Mutating a minibinder against a thioredoxin-like protein

The target is a thioredoxin-like fold domain-containing protein from Pseudomonadota.

Target sequence: MMKYIRSGLFALCIWMLSGLAVANPNIVSFAKNLHADAQLARQKGVPVLIIFTSLDCGYCERVMKDYLIPMQHNPDSAKKVLIRRVEISSDKPLIGFDGKQITSQQYAALMKIKLTPTIIVFTPDGMPAGDPLVGLGPEDYYGGYLDAAIDAGLTKMRPAAH

Starting binder: MRLRYRSKRGRLAFEFQMTYRRGDREIPVTVYVYYDDDDDGGPEDDIEIEADDEDLDPDDLEEIFEDAERMARRYVRFERRLR

A model of the two together, with the target as the first chain:
């Protein structure tokens, strides 16, 4: 007298198609629509960091490679800030924080950017949260300045104390 | 990142590396900030600018120096708060 109990359920290979929302943390994304970026940043409760770059800027590449890209890979820093790049000489269209279309070059000119790299941290209303971080400073200190600029933006995201 | 050191006066406090855009040209600039060895001047009082291009005019230098001075003052404030 034999009983064969066969629960033959093939393991369903559920591939979560996560490609629909995968950001590429290996690059600093060019800003295309700062109005939409601000809406996303407000939803997440984070500031928007813009790095202004120029074409042959080795210091810009070092800031992105050594500081910004590692921050996008680190969950603790990635959750604190939305990072975007603006090329100061580019004719590519850019929707500003106000929802109006200009070029990246025109936006950089409005912000009076002549020195790169320049980092400005913005609250989602398009206001600078603090002074620009201009140039690449000493290795021992630059990361601290960058963190302080982001933290100043985060502090301004908090409601005023009652 | 490479620190550029240039001891002219006192002890080097820090330096900033930046690229200045003038028309179609991109000019590397290093700003050197020195402590006063004798006592107690802020580092922002002793700023020297070094550039790889000698074509910079006084207006270019003024723009670079203003941003460099602002950064030097912010650095000193952060150092004092961290110490």
């Amino acid at each position: 007298m034999m009983k064969y109990i066969r629960s033959g359920l093939f393991a369903l290979c559920i591939w979560m198609l996560s490609g629909l929302a995968v950001a590429n943390p290996n690059i600093v994304s060019f800003a295309k629509n700062l109005h939409a970026d601000a809406q996303l940043a407000r939803q997440k409760g984070v500031p928007v960091l813009i790095i202004f770059t120029s074409l042959d800027c080795g210091y810009c590449e070092r800031v992105m490679k050594d500081y910004l890209i590692p921050m996008q890979h680190n969950p603790d820093s990635a959750k604190k800030v939305l990072i975007r790049r603006v090329e100061i000489s580019s004719d590519k269209p850019l929707i500003g924080f106000d929802g109006k279309q200009i070029t990246s070059q025109q936006y950089a000119a409005l912000m009076k950017i002549k020195l790169t790299p320049t980092i400005i941290v913005f609250t989602p209303d398009g206001m600078p949260a603090g002074d620009p971080l201009v140039g690449l400073g000493p290795e021992d200190y630059y990361g601290g300045y960058l963190d302080a600029a982001i933290d100043a933006g985060l502090t301004k995201m908090r409601p005023a104390a009652h | 990142m490479r620190l550029r050191y240039r001891s002219k006066r006192g002890r080097l406090a820090f330096e900033f590396q930046m690229t200045y855009r003038r028309g179609d040209r991109e000019i590397p600039v290093t700003v050197y900030v020195y402590y006063d060895d004798d006592d107690d001047g802020g580092p922002e009082d002793d700023i020297e600018i070094e550039a790889d291009d000698e074509d910079l005019d006084p207006d270019d230098l003024e723009e670079i120096f203003e941003d460099a001075e602002r950064m030097a003052r912010r650095y000193v404030r952060f150092e004092r708060r961290l110490r």

Every structure and every effect on binding here is a computational prediction, not a measurement.

Design 1. What is the predicted binding outcome of R6Y+P43G? Result: No meaningful shift. Both binder positions lie in loops, and neither holds a steady target contact before or after mutation. The starting binder remains the current lead.

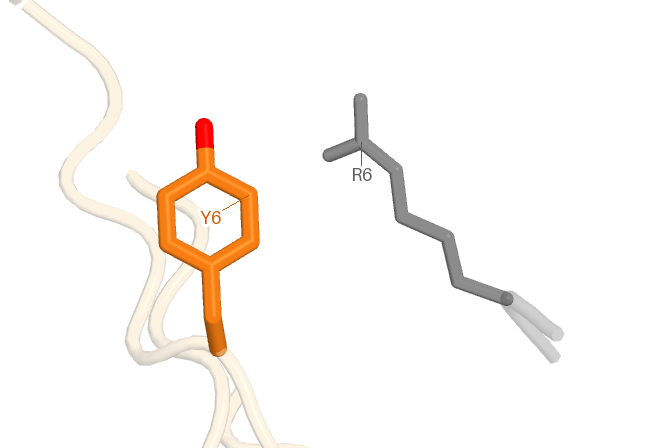
R6Y, with the old binder overlaid on the new pose and no target residue near enough to draw; close-ups show old side chains in gray, new ones in orange and target residues in blue. Only one of the repeated predictions is pictured each time, with dashes for its possible hydrogen bonds; the discussion ignores those that don't recur across predictions.

Design 2. Would you expect V29S+D67L to make a better or a worse binder? Result: A worse one, by prediction. The binder's Val29, on strand 2, grazes target Tyr59, while Asp67, on helix 1, rests against target Leu115 and Val134. The mutant cannot be placed reliably, so its contacts are unknown, and both mutations are dropped.

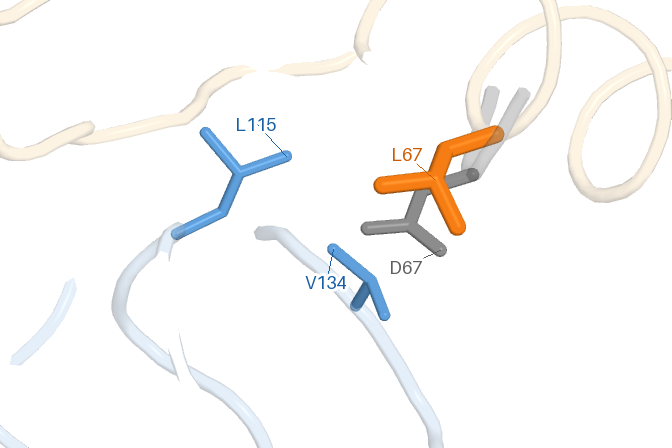
D67L with target Leu115 and Val134.

Design 3. Does Q17L+R21L improve predicted binding? Result: Yes, greatly. On binder strand 1, Leu17 gives up glutamine's hydrogen bond to target Arg62, keeps Tyr59 and adds packing against Leu136. Leu21 keeps target Ile88 and adds packing against Lys114. Backbone hydrogen bonds to Leu136 and Lys114 persist. Nonpolar side chains probably suit these largely hydrophobic neighbors, though neither mutation is tested alone. This becomes the current lead.

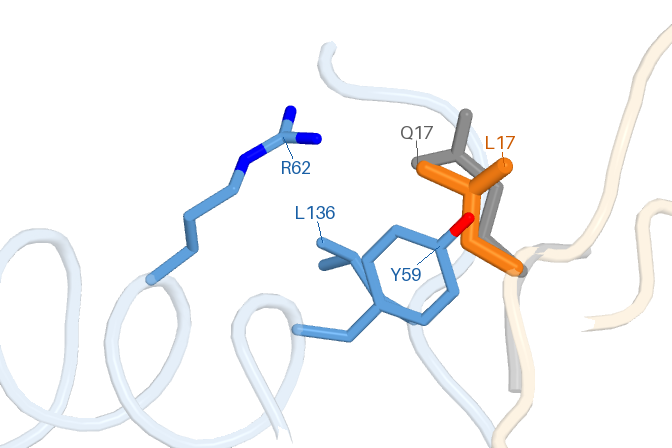
Q17L with target Tyr59, Arg62 and Leu136.

Design 4. Does V29A give better predicted affinity than the current lead has? Result: No, far poorer. Either side chain only brushes target Tyr59. Elsewhere, binder Glu26 loses packing with target Asp56 and binder Asp67 with Val134, although binder Tyr75 gains Gly137. Valine favors strands, so it may support the binder's own sheet.

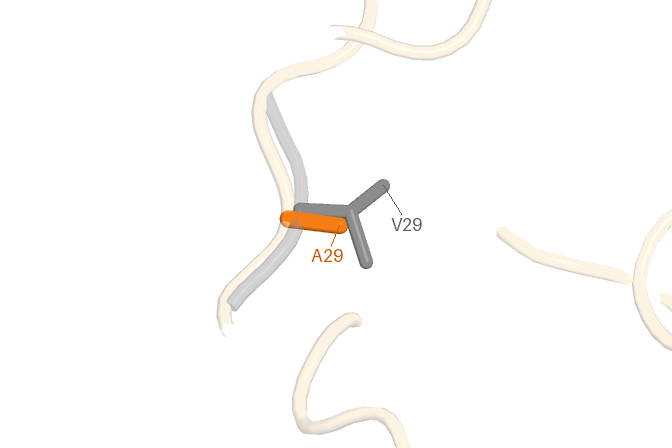
V29A, with no target residue close enough to show.

Design 5. Following E26Y+P28I, how does the binder compare with the current lead? Result: It is predicted to bind far worse. On binder strand 2, Glu26 hydrogen-bonds to target Ser54 and the backbone of Leu55 and Asp56, while Pro28 skims Tyr59. No trustworthy pose emerges for the mutant. Tyrosine probably cannot reproduce the carboxylate's bonds, but losing proline may also matter.

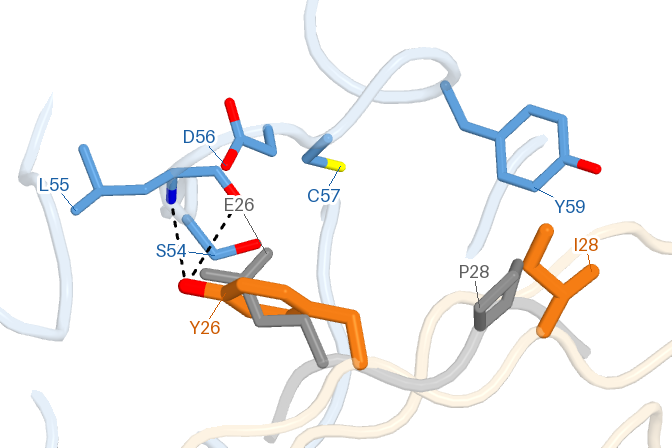
E26Y+P28I with target Ser54, Leu55, Asp56, Cys57 and Tyr59.

Design 6. Does E15R+E79M hurt or help predicted binding? Result: It helps. Arg15, on binder strand 1, stays marginal, near target Gly137 and Pro138. On the helix, Met79 lies against target Tyr141 as glutamate did, plausibly a better partner for an aromatic ring. Binder Pro28, Arg74 and Tyr75 gain packing with target Tyr59, Asp131 and Gly137 respectively, while Asp67 loses Val134 and Tyr75 loses Tyr141. Both mutations enter the current lead.

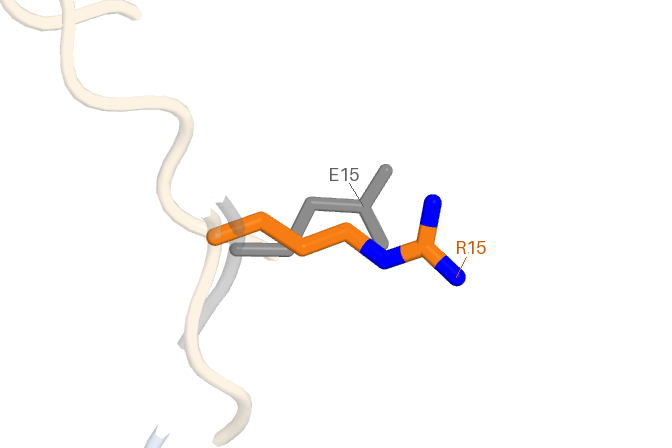
E15R, with no target residue within drawing range.

Design 7. What is the computed binding outcome of M18F+P28Q? Result: A large reduction. Phe18, on binder strand 1, meets target Leu115 as methionine did. Gln28 retains little of proline's contact with target Tyr59, and nearby binder Glu26 loses its packing and hydrogen bond with Asp56. Strand 2 may be disturbed, though Phe18 could contribute too.

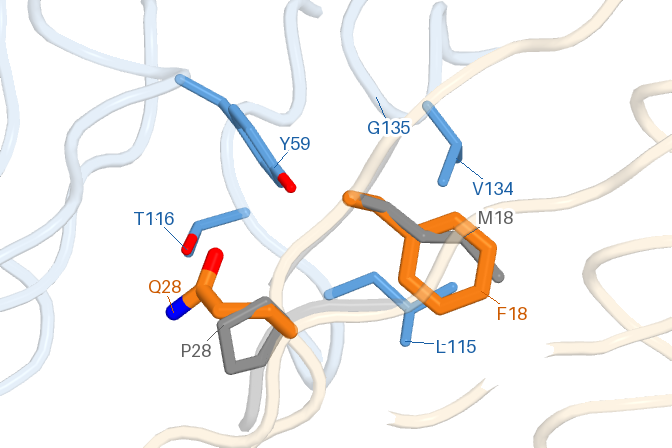
M18F+P28Q with target Tyr59, Leu115, Thr116, Val134 and Gly135.

Design 8. Would you judge R15Q+E63K a better or a worse binder? Result: Neither; it is predicted to stay comparable. Binder position 15 remains peripheral. On the helix, Lys63 abandons glutamate's contact with target Lys114, unsurprising for like charges. That contact appears dispensable, as does arginine at 15. The current lead stands.

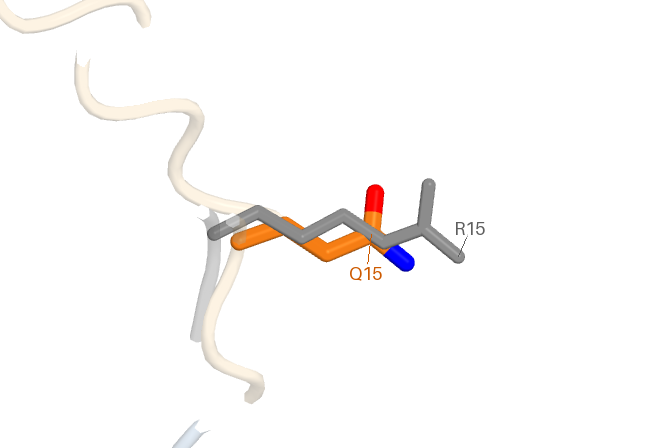
R15Q, with no target residue near enough to appear.

Design 9. Does R22D+D67A improve modelled binding? Result: No, it makes it worse. Binder position 22, on strand 1, has no lasting target contact either way. The short Ala67 hardly reaches target Leu115, and binder Pro28 loses Tyr59. New contacts, including binder Tyr20 with target Lys114 and Tyr75 with Tyr141, evidently do not compensate.

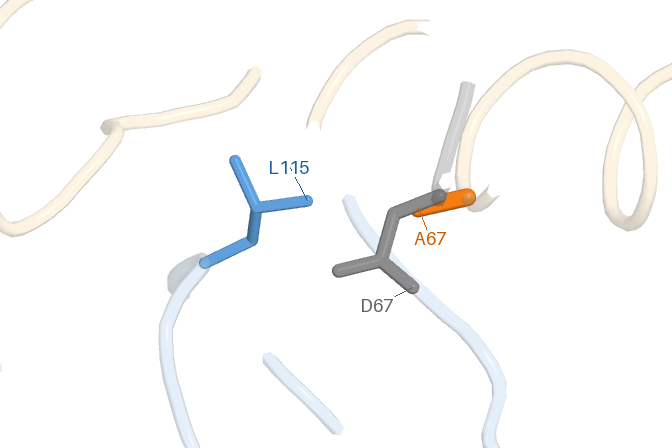
D67A with target Leu115.

Design 10. Does P28L+D67W give better expected affinity than the current lead has? Result: No, poorer. Binder Leu28 still meets target Tyr59, and Trp67 extends beyond Leu115 to Pro132 and Val134. Strand 1 gains contacts too, but binder Glu26 loses packing with target Ser54 and Leu55, and Tyr75 with Gly137. Added hydrophobic bulk may come at the expense of fit elsewhere.

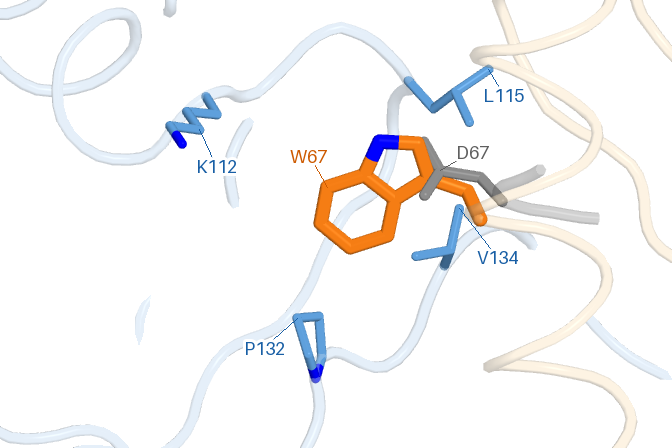
D67W with target Lys112, Leu115, Pro132 and Val134.

Design 11. After T19L+P28V, how does binding compare with the current lead's? Result: It is predicted to be far worse. Binder Thr19, on strand 1, pairs backbone to backbone with target Thr116, and Pro28 sits against Tyr59. The mutant's placement is too uncertain to read contacts from. Leucine might disrupt the pairing, but proline is lost as well.

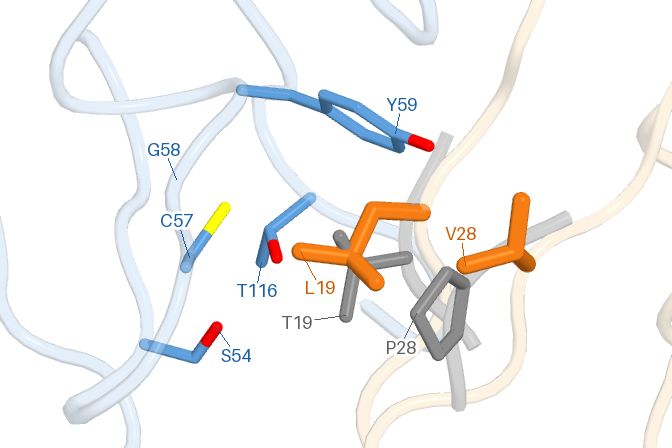
T19L+P28V overlaid on the earlier design's pose, with target Ser54, Cys57, Gly58, Tyr59 and Thr116.

Design 12. Is M71L+M79Q predicted to hurt or help binding? Result: It hurts badly. On the binder helix, Met71 spans target Leu133, Val134 and Tyr145, whereas Leu71 reaches only Val134. Gln79 keeps target Tyr141 and adds a hydrogen bond to it. Despite gains on strand 1, binder Arg74 loses its salt bridge to target Asp131 and its packing with Tyr145. Methionine's reach may help seat the helix, though the two mutations cannot be separated.

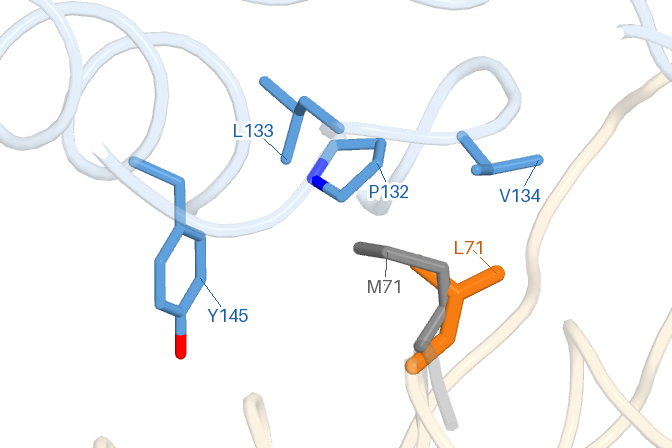
M71L with target Pro132, Leu133, Val134 and Tyr145.

Design 13. What is the modelled binding outcome of P28H? Result: A large reduction. Binder His28 lies against target Tyr59 just as proline does, so contacts do not explain it. Every replacement here, alone or paired, fares worse, suggesting that proline's rigid ring shapes strand 2.

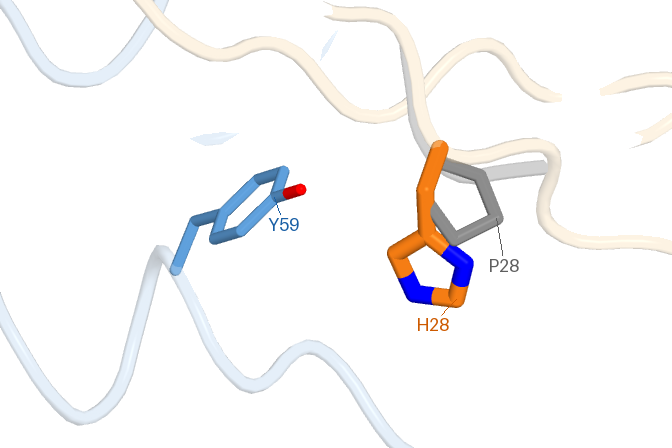
P28H with target Tyr59.

Design 14. Should Y20G+E26I make a better or a worse binder? Result: A far worse one, as computed. On binder strand 1, Gly20 has no side chain to replace tyrosine against target Leu115. Ile26 cannot make glutamate's hydrogen bonds to target Ser54 and the backbone of Leu55, Asp56 and Cys57. Binder Leu21, Pro28 and Asp67 also lose packing, so both strands probably loosen their hold.

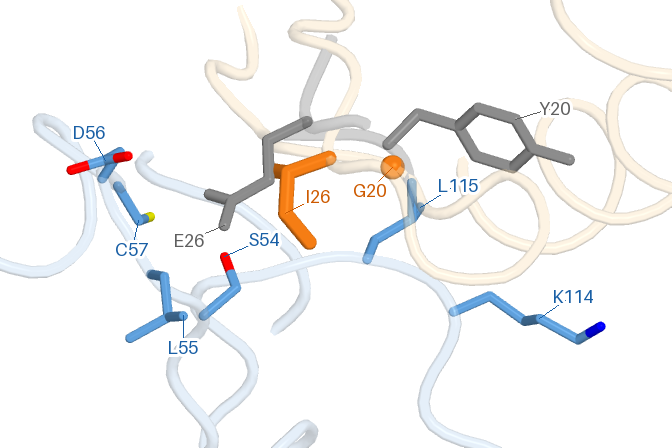
Y20G+E26I with target Ser54, Leu55, Asp56, Cys57, Lys114 and Leu115.

Design 15. Does V29E improve predicted binding? Result: No, it makes it far worse. Binder position 29 still only grazes target Tyr59, and binder Tyr75 even gains Tyr142, so contacts offer no explanation. Glutamate, like alanine and serine, lacks valine's branched hydrophobic shape, which again suggests a role within the binder's fold.

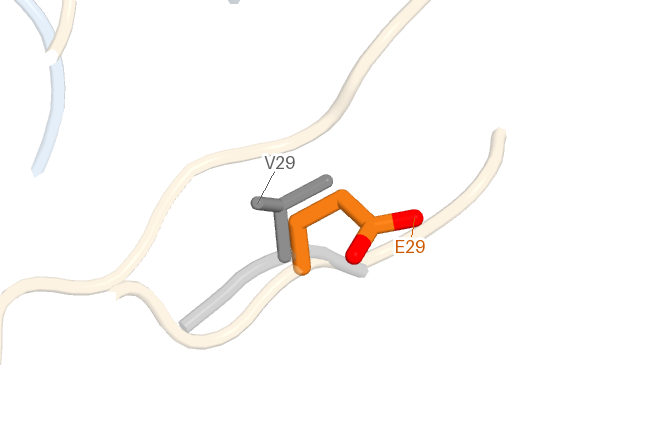
V29E, with no target residue close enough to draw.

Design 16. Does F16L give better computed affinity than the current lead has? Result: Yes, better. On binder strand 1, Phe16 presses against target Gly137, while Leu16 only brushes Leu136, Gly137 and Pro138. Binder Asp67, Tyr75 and Met79 gain target Val134, Tyr142 and Pro138 respectively, though Pro28 loses Tyr59. The smaller side chain may let the helix settle more closely. The mutation is kept.

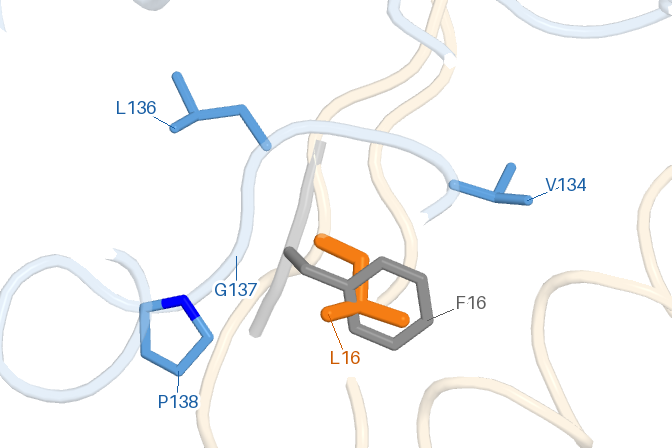
F16L with target Val134, Leu136, Gly137 and Pro138.

Design 16 is the best overall. It carries E15R+F16L+Q17L+R21L+E79M and is predicted to bind far better than the start, with a confidently modelled interface.

Final binder: MRLRYRSKRGRLAFRLLMTYLRGDREIPVTVYVYYDDDDDGGPEDDIEIEADDEDLDPDDLEEIFEDAERMARRYVRFMRRLR

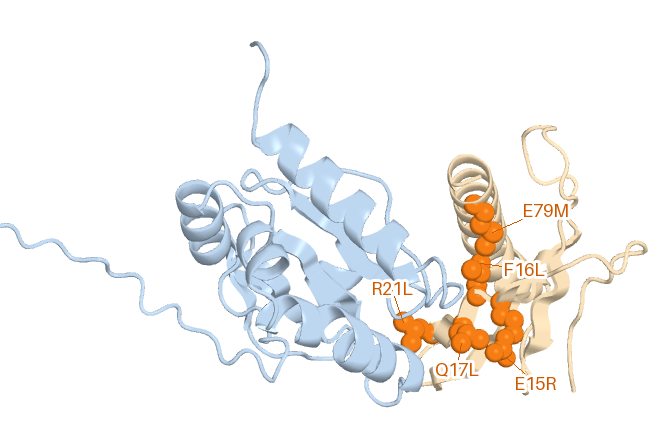
The final complex, target in pale blue and binder in pale orange, with side chains that differ from the start as orange spheres.

What does this target want from a binder? The predictions favor a strand whose positions 17, 19 and 21 form backbone hydrogen bonds with target Leu136, Thr116 and Lys114. They favor leucines at binder positions 17 and 21, against target Tyr59 and Ile88, and leucine over phenylalanine at 16. The binder's Met18 and Tyr20 cover target Leu115, while Glu26 supplies a carboxylate for the Ser54 to Asp56 loop.

Along the binder helix, the favored design sets Met71 against target Leu133 and Val134, and Arg74 against Asp131. Its Tyr75, Phe78 and Met79 offer aromatic and nonpolar surfaces around target Tyr141 and Tyr145.

The clearest changes to avoid are replacing binder Pro28 or Val29, modest as their target contacts are. Replacing Glu26, Asp67 or Met71 also looks unfavorable, though that evidence comes only from paired mutations. Binder positions 6, 15, 43 and 63 appear more tolerant.